# Tuning a minibinder against a protein from Oscillatoriales

The target is a putative low-complexity protein from Oscillatoriales, and this sequence may be just one domain of it.

Target: MDTDELLNRYREGERDFPGVDLRGCYLYRAHLPEINLAGANLTHANLGRANLNGANLSGANLTDAKLTATLLKKANLSDAVLTRANLMLAQLGQADLNRVDLQGASLWKASLNKADLMNANLSNTDCSGADLVSTSFVGANLQESDLSSANLIAADFGGANLTDAKLIGANLWNSNLYGANLHNTILPDGHHHL

The site is spread across loops. It includes aromatic residues (Y26, Y28, W108), aliphatic ones (A69, M88, L89), polar ones (H44, N46, T68, N86) and positively charged ones (R29, R49, K66, K109).

The binder has 94 residues and starts without a reliably modelled position on the target.

Starting design: MENKTWLFKFMAKLEGKVQVLFDPDYRDGKLILMPYVIYTYKNKKGEEVEKWFLFDAKEIPVEDEKELTEEKVKEYAKEYFKELIKKIEERIKQ

This is the structural model for those sequences.
């Protein structure tokens, strides 16, 4: 399906596009709230500044996608693949990111307030400067992630793997670290955790 | 530009801190420079506030994508950054 066909059908009221092939599509600034793209192939897509609030992207392949400043509030991204995706400045408040694969992605200054990243793979992810207030990382893999200067107030790292992660300058007020692996983690004050 | 994920960050000091991020793309014989602008300043209570400005992308004709090295794209981005600083300064003063 090409981009113009998608936009035309959406404009006519269609919302369900599961499993569609949208590889390399150009949807920059597209207005697509609540669209169903479950299982879609969006590899290398440009979704920069798009409105995907409330969208269903569960199981979608967003490998190498550009999602810079994309609106994804309350979006369902569970089981999606976002490896190496650009999510800088993206708005993911209250998004469902359960079991998402974000390996190597950038979330620089993204907002994920109250998002659910349970069992997600955030290894080698750039989360520096991100707003992660009340975000759940229960069971998540954050190995070698960069959380420097992130706002992690009330974040839940229960059972998370923070091995080799950087938290320098991060705000961990009222966060939960019970059961987290902090081996060689750089703490907010710059000291290495043993 | 094939499968490249270049991001260029520029900074300026006006009344507050300006950061401009460029996320370049190539489409239909054009280099597309999409700017993302964050203005950080202290409000009257002394709290840091971030404000996001929306600007149009700059489109630059380039017939052969192979001519777009990282260094050349950064030069185009730097030139557009200079133009944007003037526009940002005007918006801050409104």

At each step, a script mutates the template, meaning the best design so far, and the new version is compared with it. Mutations always refer to the binder. All structures and outcomes here are computed, and none has been checked by experiment.

## 1. D23L+I38R+L54K

Keep or toss, going by predicted binding?

Result: Toss; predicted binding worsens.

Strand 2 loses a negative charge, while strand 3 and a loop each gain a positive one. That may suit a site rich in arginine and lysine poorly, but neither version docks convincingly, so contacts cannot confirm it.

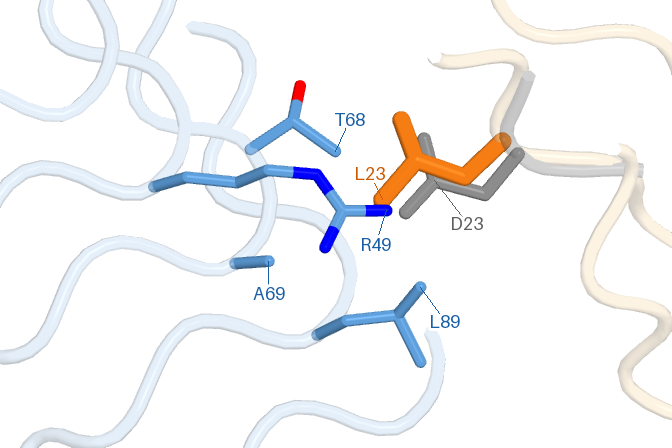
D23L near target R49, T68, A69 and L89, with the old binder overlaid on the new pose, the old side chain gray, the new one orange and target residues blue. Dashes in these pictures mark polar contacts in a single prediction; the description keeps to bonds found in a majority of the models.

## 2. L21Q

Would L21Q tighten or loosen the modelled grip on the target?

Result: Loosen it, the prediction says.

A greasy side chain on strand 2 turns polar. The binder's placement is uncertain before and after, leaving no contacts to explain the decline. The starting design remains the template.

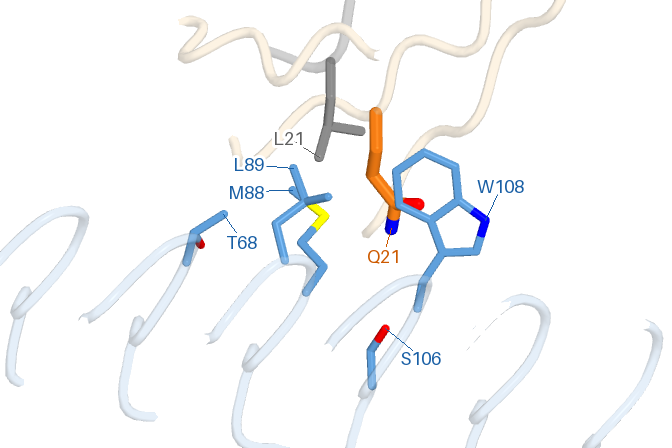
L21Q with target T68, M88, L89, S106 and W108.

## 3. W52M

Does W52M give the target a stronger predicted partner than the template?

Result: Yes, a far stronger one is predicted.

The binder now has a credible pose, with M52 on strand 4 resting against target A69. Perhaps the slim, flexible methionine fits where a rigid tryptophan could not. This becomes the template.

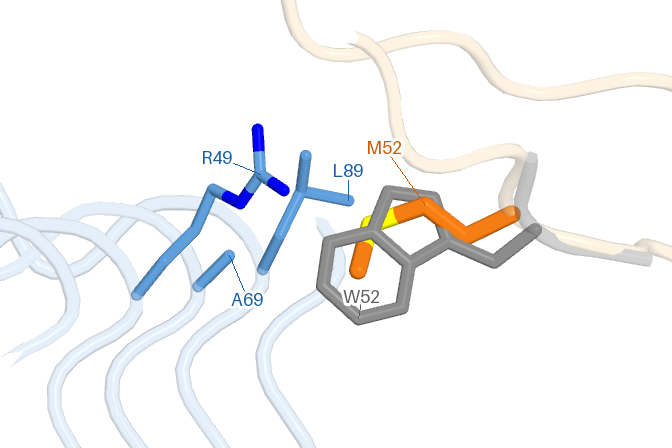
W52M with target R49, A69 and L89.

## 4. L7I+A57P

Consider this pair. Does it raise, lower or preserve predicted binding?

Result: It raises predicted binding.

Both positions lie in loops. I7 leans on target M88 just as leucine did. A57 only grazed target Y28, whereas P57 sits against it. Proline pairs well with aromatic rings and may be the reason, though it is not tested alone. Both mutations carry forward.

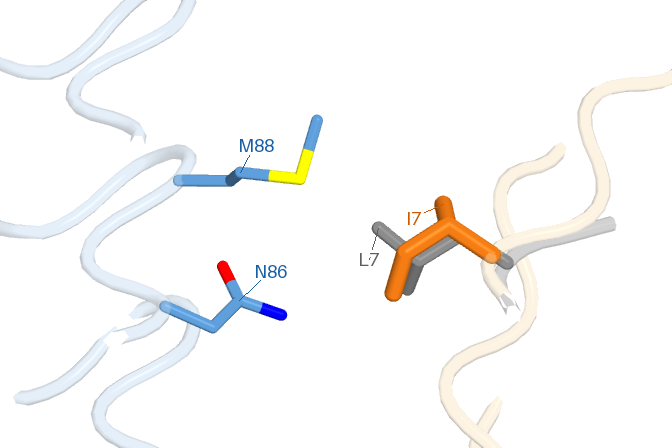
L7I with target N86 and M88.

## 5. L21D+D25A+M34F

On predicted binding, is this set one to keep or toss?

Result: Toss; predicted binding is far worse.

In the template, strand 2 puts L21 against target W108, and its D25 hydrogen-bonds to target N46 and touches K66. M34 on strand 3 meets target Y28 and N46. The mutant has no dependable pose. Placing a charge beside tryptophan and deleting a hydrogen-bonding group are both plausible causes.

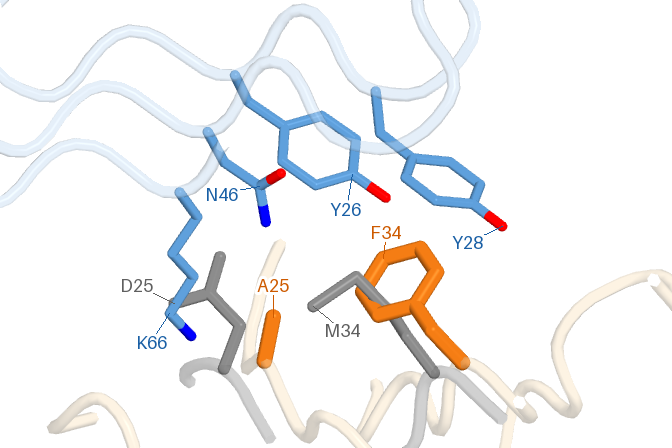
M34F and D25A with target Y26, Y28, N46 and K66.

## 6. D25F+L54F

Is the predicted grip tighter or looser with these two phenylalanines?

Result: Much looser, as modelled.

F25 lies against target Y26, giving up aspartate's contacts with N46 and K66. F54 touches target R49 as leucine did. Elsewhere, binder R27 and F55 lose hydrogen bonds to target G24 and R49, and binder M34 leaves N46. The new ring contact seems a poor trade, though the mutations' effects cannot be separated.

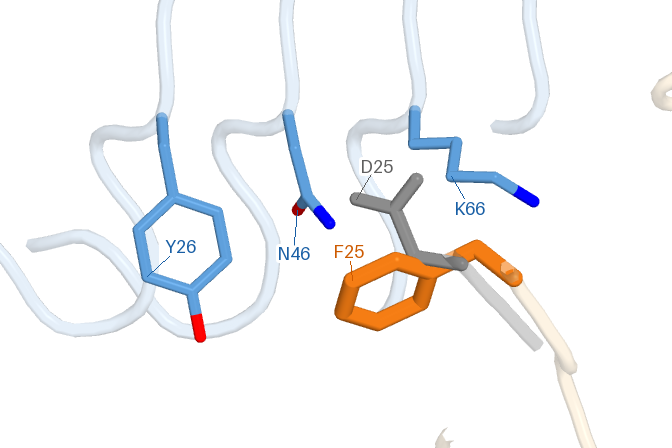
D25F with target Y26, N46 and K66.

## 7. Y36M

Would the target find a stronger predicted partner in Y36M?

Result: No, a far weaker one is expected.

From strand 3, Y36 spans target R49, T68, A69 and L89. Methionine reaches only T68 and L89. Binder D23 gains contact with target T68, and the backbone of binder P35 bonds to R49, but these do not compensate. The broad tyrosine ring apparently covers this patch as a thin chain cannot.

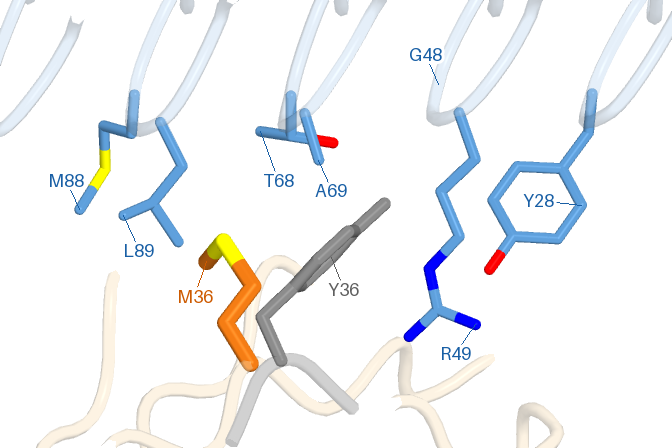
Y36M with target Y28, G48, R49, T68, A69, M88 and L89.

## 8. L54D

Does L54D raise, lower or preserve computed binding?

Result: Computed binding rises.

Leucine simply rested against target R49. Aspartate keeps that contact and forms salt bridges with R29 and R49, the likely source of the gain. The binder backbone adjusts too: P35 now hydrogen-bonds to R49, and F55 switches from R49 to R29. D54 joins the template.

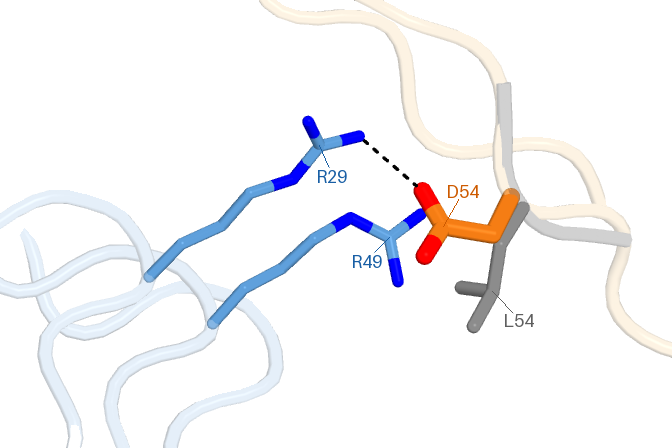
L54D with target R29 and R49.

## 9. M11K+D25E+M34F

Judged on predicted binding, do we keep or toss this trio?

Result: Keep; predicted binding improves.

The longer E25 retains the hydrogen bond to target N46 and makes a salt bridge with K66. F34 stays on target Y28 and exchanges N46 for Y26. Position 11, on strand 1, has no lasting target contact either way. Binder N3 and I32 lose touch with target H44 and Y26, respectively.

All three mutations carry forward, with the credit unresolved. M34F also appeared in step 5, so that decline more likely involved its companions.

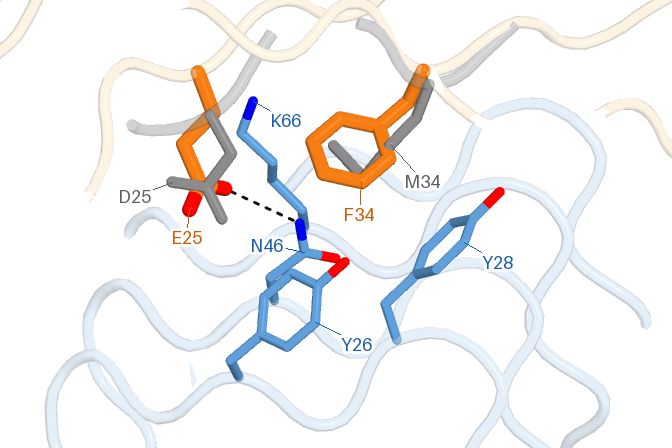
M34F and D25E with target Y26, Y28, N46 and K66.

## 10. F34V+F55L

Would this pair tighten or loosen the expected hold?

Result: It is expected to loosen it greatly.

V34 keeps target Y28 but no longer reaches Y26, and binder Y36 slips off target L89. In its loop, L55 retains the backbone hydrogen bond to target R29. Removing both rings may unsettle the binding face, but this step cannot say which matters.

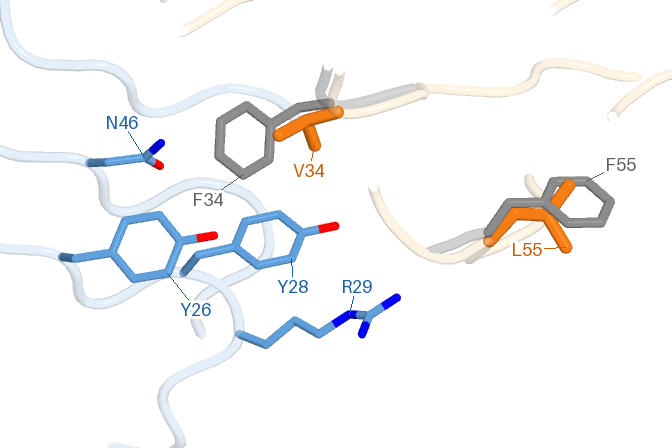
F34V and F55L with target Y26, Y28, R29 and N46.

## 11. N3K+Q19F+R91K

Is this a stronger predicted partner than the template?

Result: No, it is predicted to be about equivalent.

Loop residue N3 at most brushed target H44, and K3 makes no stable contact. Neither does position 91 in the helix, before or after. F19 on strand 2 meets target W108 as glutamine did, while binder K9, L21 and I38 lose that contact. The added ring brings no evident gain, and the template stands.

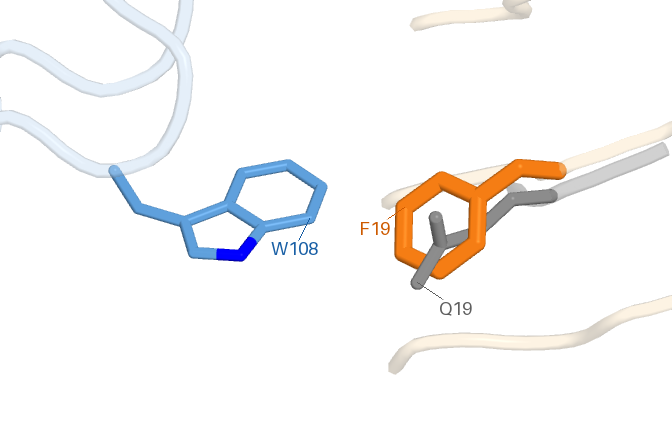
Q19F with target W108.

## 12. D54M

Consider D54M. Does predicted binding rise, fall or hold?

Result: Predicted binding falls.

Methionine still lies along target R49 but cannot form salt bridges with it or R29. The backbone of binder F53 also loses its hydrogen bond to R49. Together with step 8, this suggests that negative charge is what counts here.

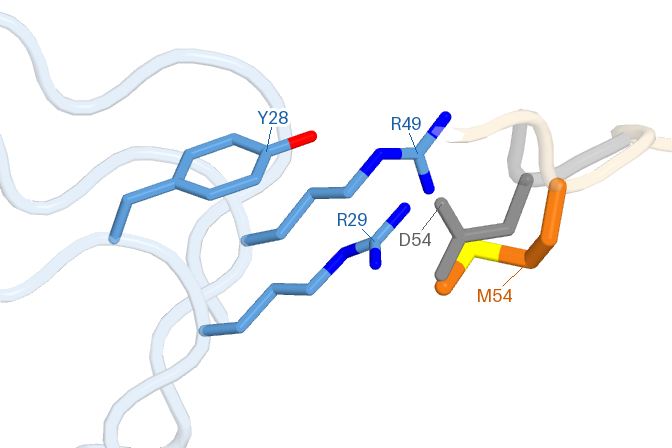
D54M with target Y28, R29 and R49.

## 13. W6F

Is W6F a keep or a toss for modelled binding?

Result: Either; modelled binding is about the same.

Neither ring at this loop position engages the target consistently. Binder T5 picks up target N86 and M88, while binder I7 loses M88, K9 loses W108, and D23 loses its salt bridge to K66. These shifts seem to balance, and W6 stays.

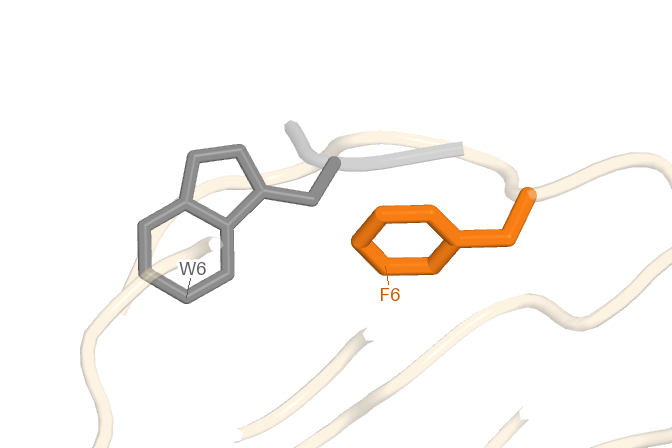
W6F with the old binder overlaid on the new pose and no target residue near enough to draw.

## 14. I7L+P35S+Y36R

Do these mutations tighten or loosen the computed grip?

Result: The computed grip loosens sharply.

No trustworthy pose remains. Previously I7 touched target M88, the backbone of P35 on strand 3 bonded to R49, and Y36 covered R49, T68, A69 and L89. Given step 7, Y36R is the leading suspect, especially as it puts a positive charge near R49. Losing proline's rigidity could contribute too.

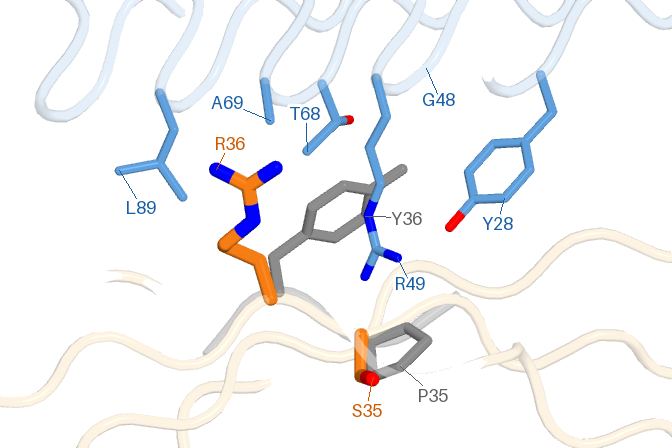
Y36R and P35S with target Y28, G48, R49, T68, A69 and L89.

## 15. F34S

Does F34S offer the target a stronger partner in the prediction?

Result: No, a roughly equal one is predicted.

Serine keeps contact with target Y28 and gives up Y26, just as valine did. The ring at 34 therefore looks dispensable, which shifts suspicion for step 10 toward F55L or the combination. The template keeps F34.

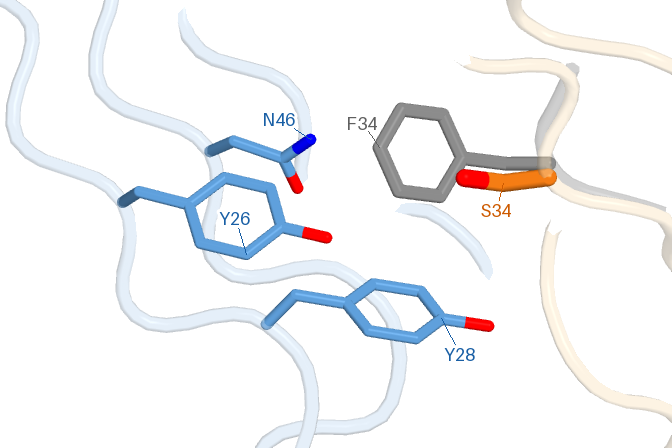
F34S with target Y26, Y28 and N46.

## 16. N3G

Does N3G raise, lower or preserve expected binding?

Result: Expected binding is more or less preserved.

Removing the side chain costs only a glancing contact with target H44. As in step 11, this position appears to contribute little. The template is unchanged.

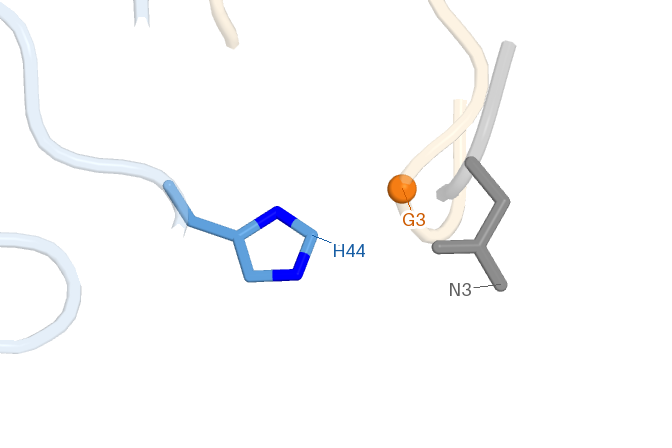
N3G with target H44.

## 17. I7R

Keep or toss I7R, as far as predicted binding goes?

Result: Either; predicted binding hardly moves.

Isoleucine sat against target M88. Arginine instead touches N86 and hydrogen-bonds to the backbone of target R84. Binder E25 settles closer against target N46, while binder L21 leaves W108. This loop seems able to use greasy or polar contacts, and I7 stays.

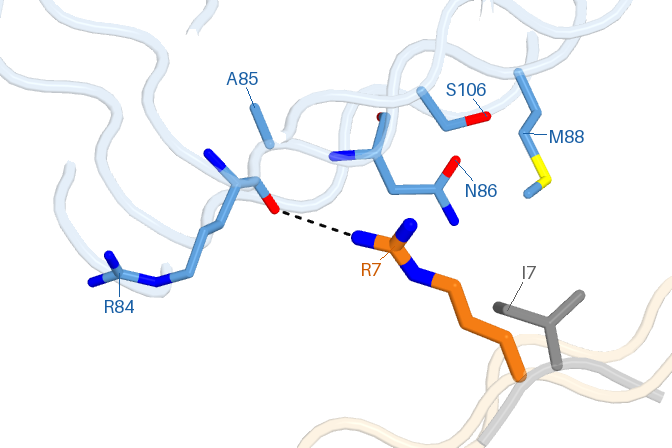
I7R with target R84, A85, N86, M88 and S106.

## 18. Q19Y+F55W

Would this pair tighten or loosen the predicted hold on the target?

Result: Loosen it, according to the model.

Y19 still meets target W108, and W55 keeps the backbone bond to target R29, so the contacts do not explain the drop. Since a ring at 19 was tolerated in step 11, the bulkier W55 is a tentative suspect. Neither mutation is kept.

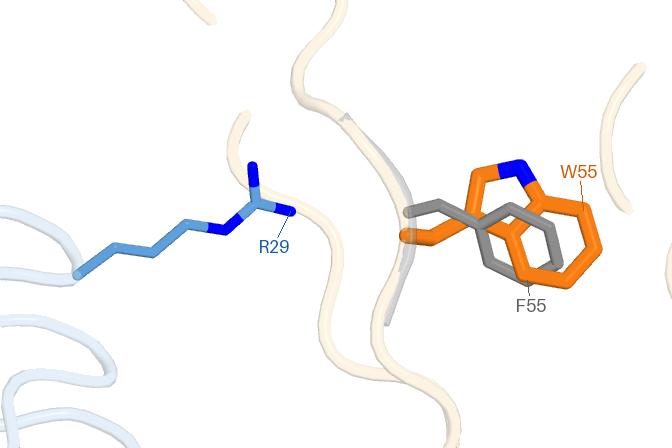
F55W with target R29.

## The best design

The overall best is the template from step 9, predicted to bind far better than the start and with a confidently modelled interface. It carries L7I+M11K+D25E+M34F+W52M+L54D+A57P.

Final design: MENKTWIFKFKAKLEGKVQVLFDPEYRDGKLILFPYVIYTYKNKKGEEVEKMFDFDPKEIPVEDEKELTEEKVKEYAKEYFKELIKKIEERIKQ

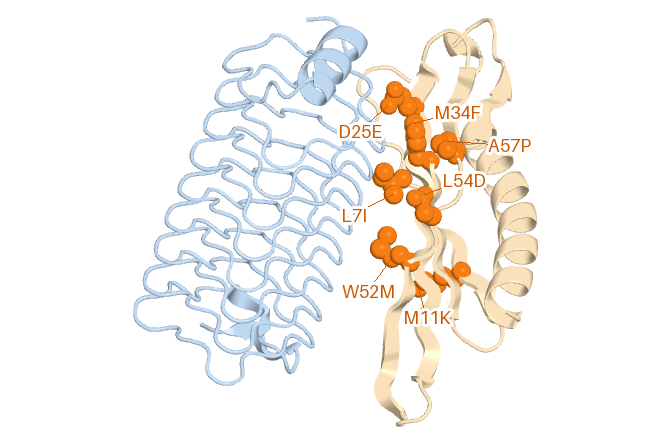
The whole final complex, with the target pale blue, the binder pale orange and side chains that differ from the start as orange spheres.

## What this target wants

The predictions favor a binder that covers the target's hydrophobic patch and meets its positive charges with acids. The clearest preferences are tyrosine at 36, spanning target R49, T68, A69 and L89; a slim methionine at 52, which ends up against L89; and aspartate at 54, bridging R29 and R49.

Binder D23 and E25 pair with target K66, E50 with K109, and D56 with R29. Binder L21 and I38 give greasy contact around target W108, and P57 lies against Y28. These roles rest mainly on modelled contacts or combined mutations. Positions 3, 6, 7 and 34 appear more forgiving.

The predictions argue against tryptophan at 52, losing the ring at 36, a greasy residue at 54 and, less firmly, a polar one at 21. They also lean toward keeping an acid at 25 and phenylalanine at 55, though neither position was changed alone.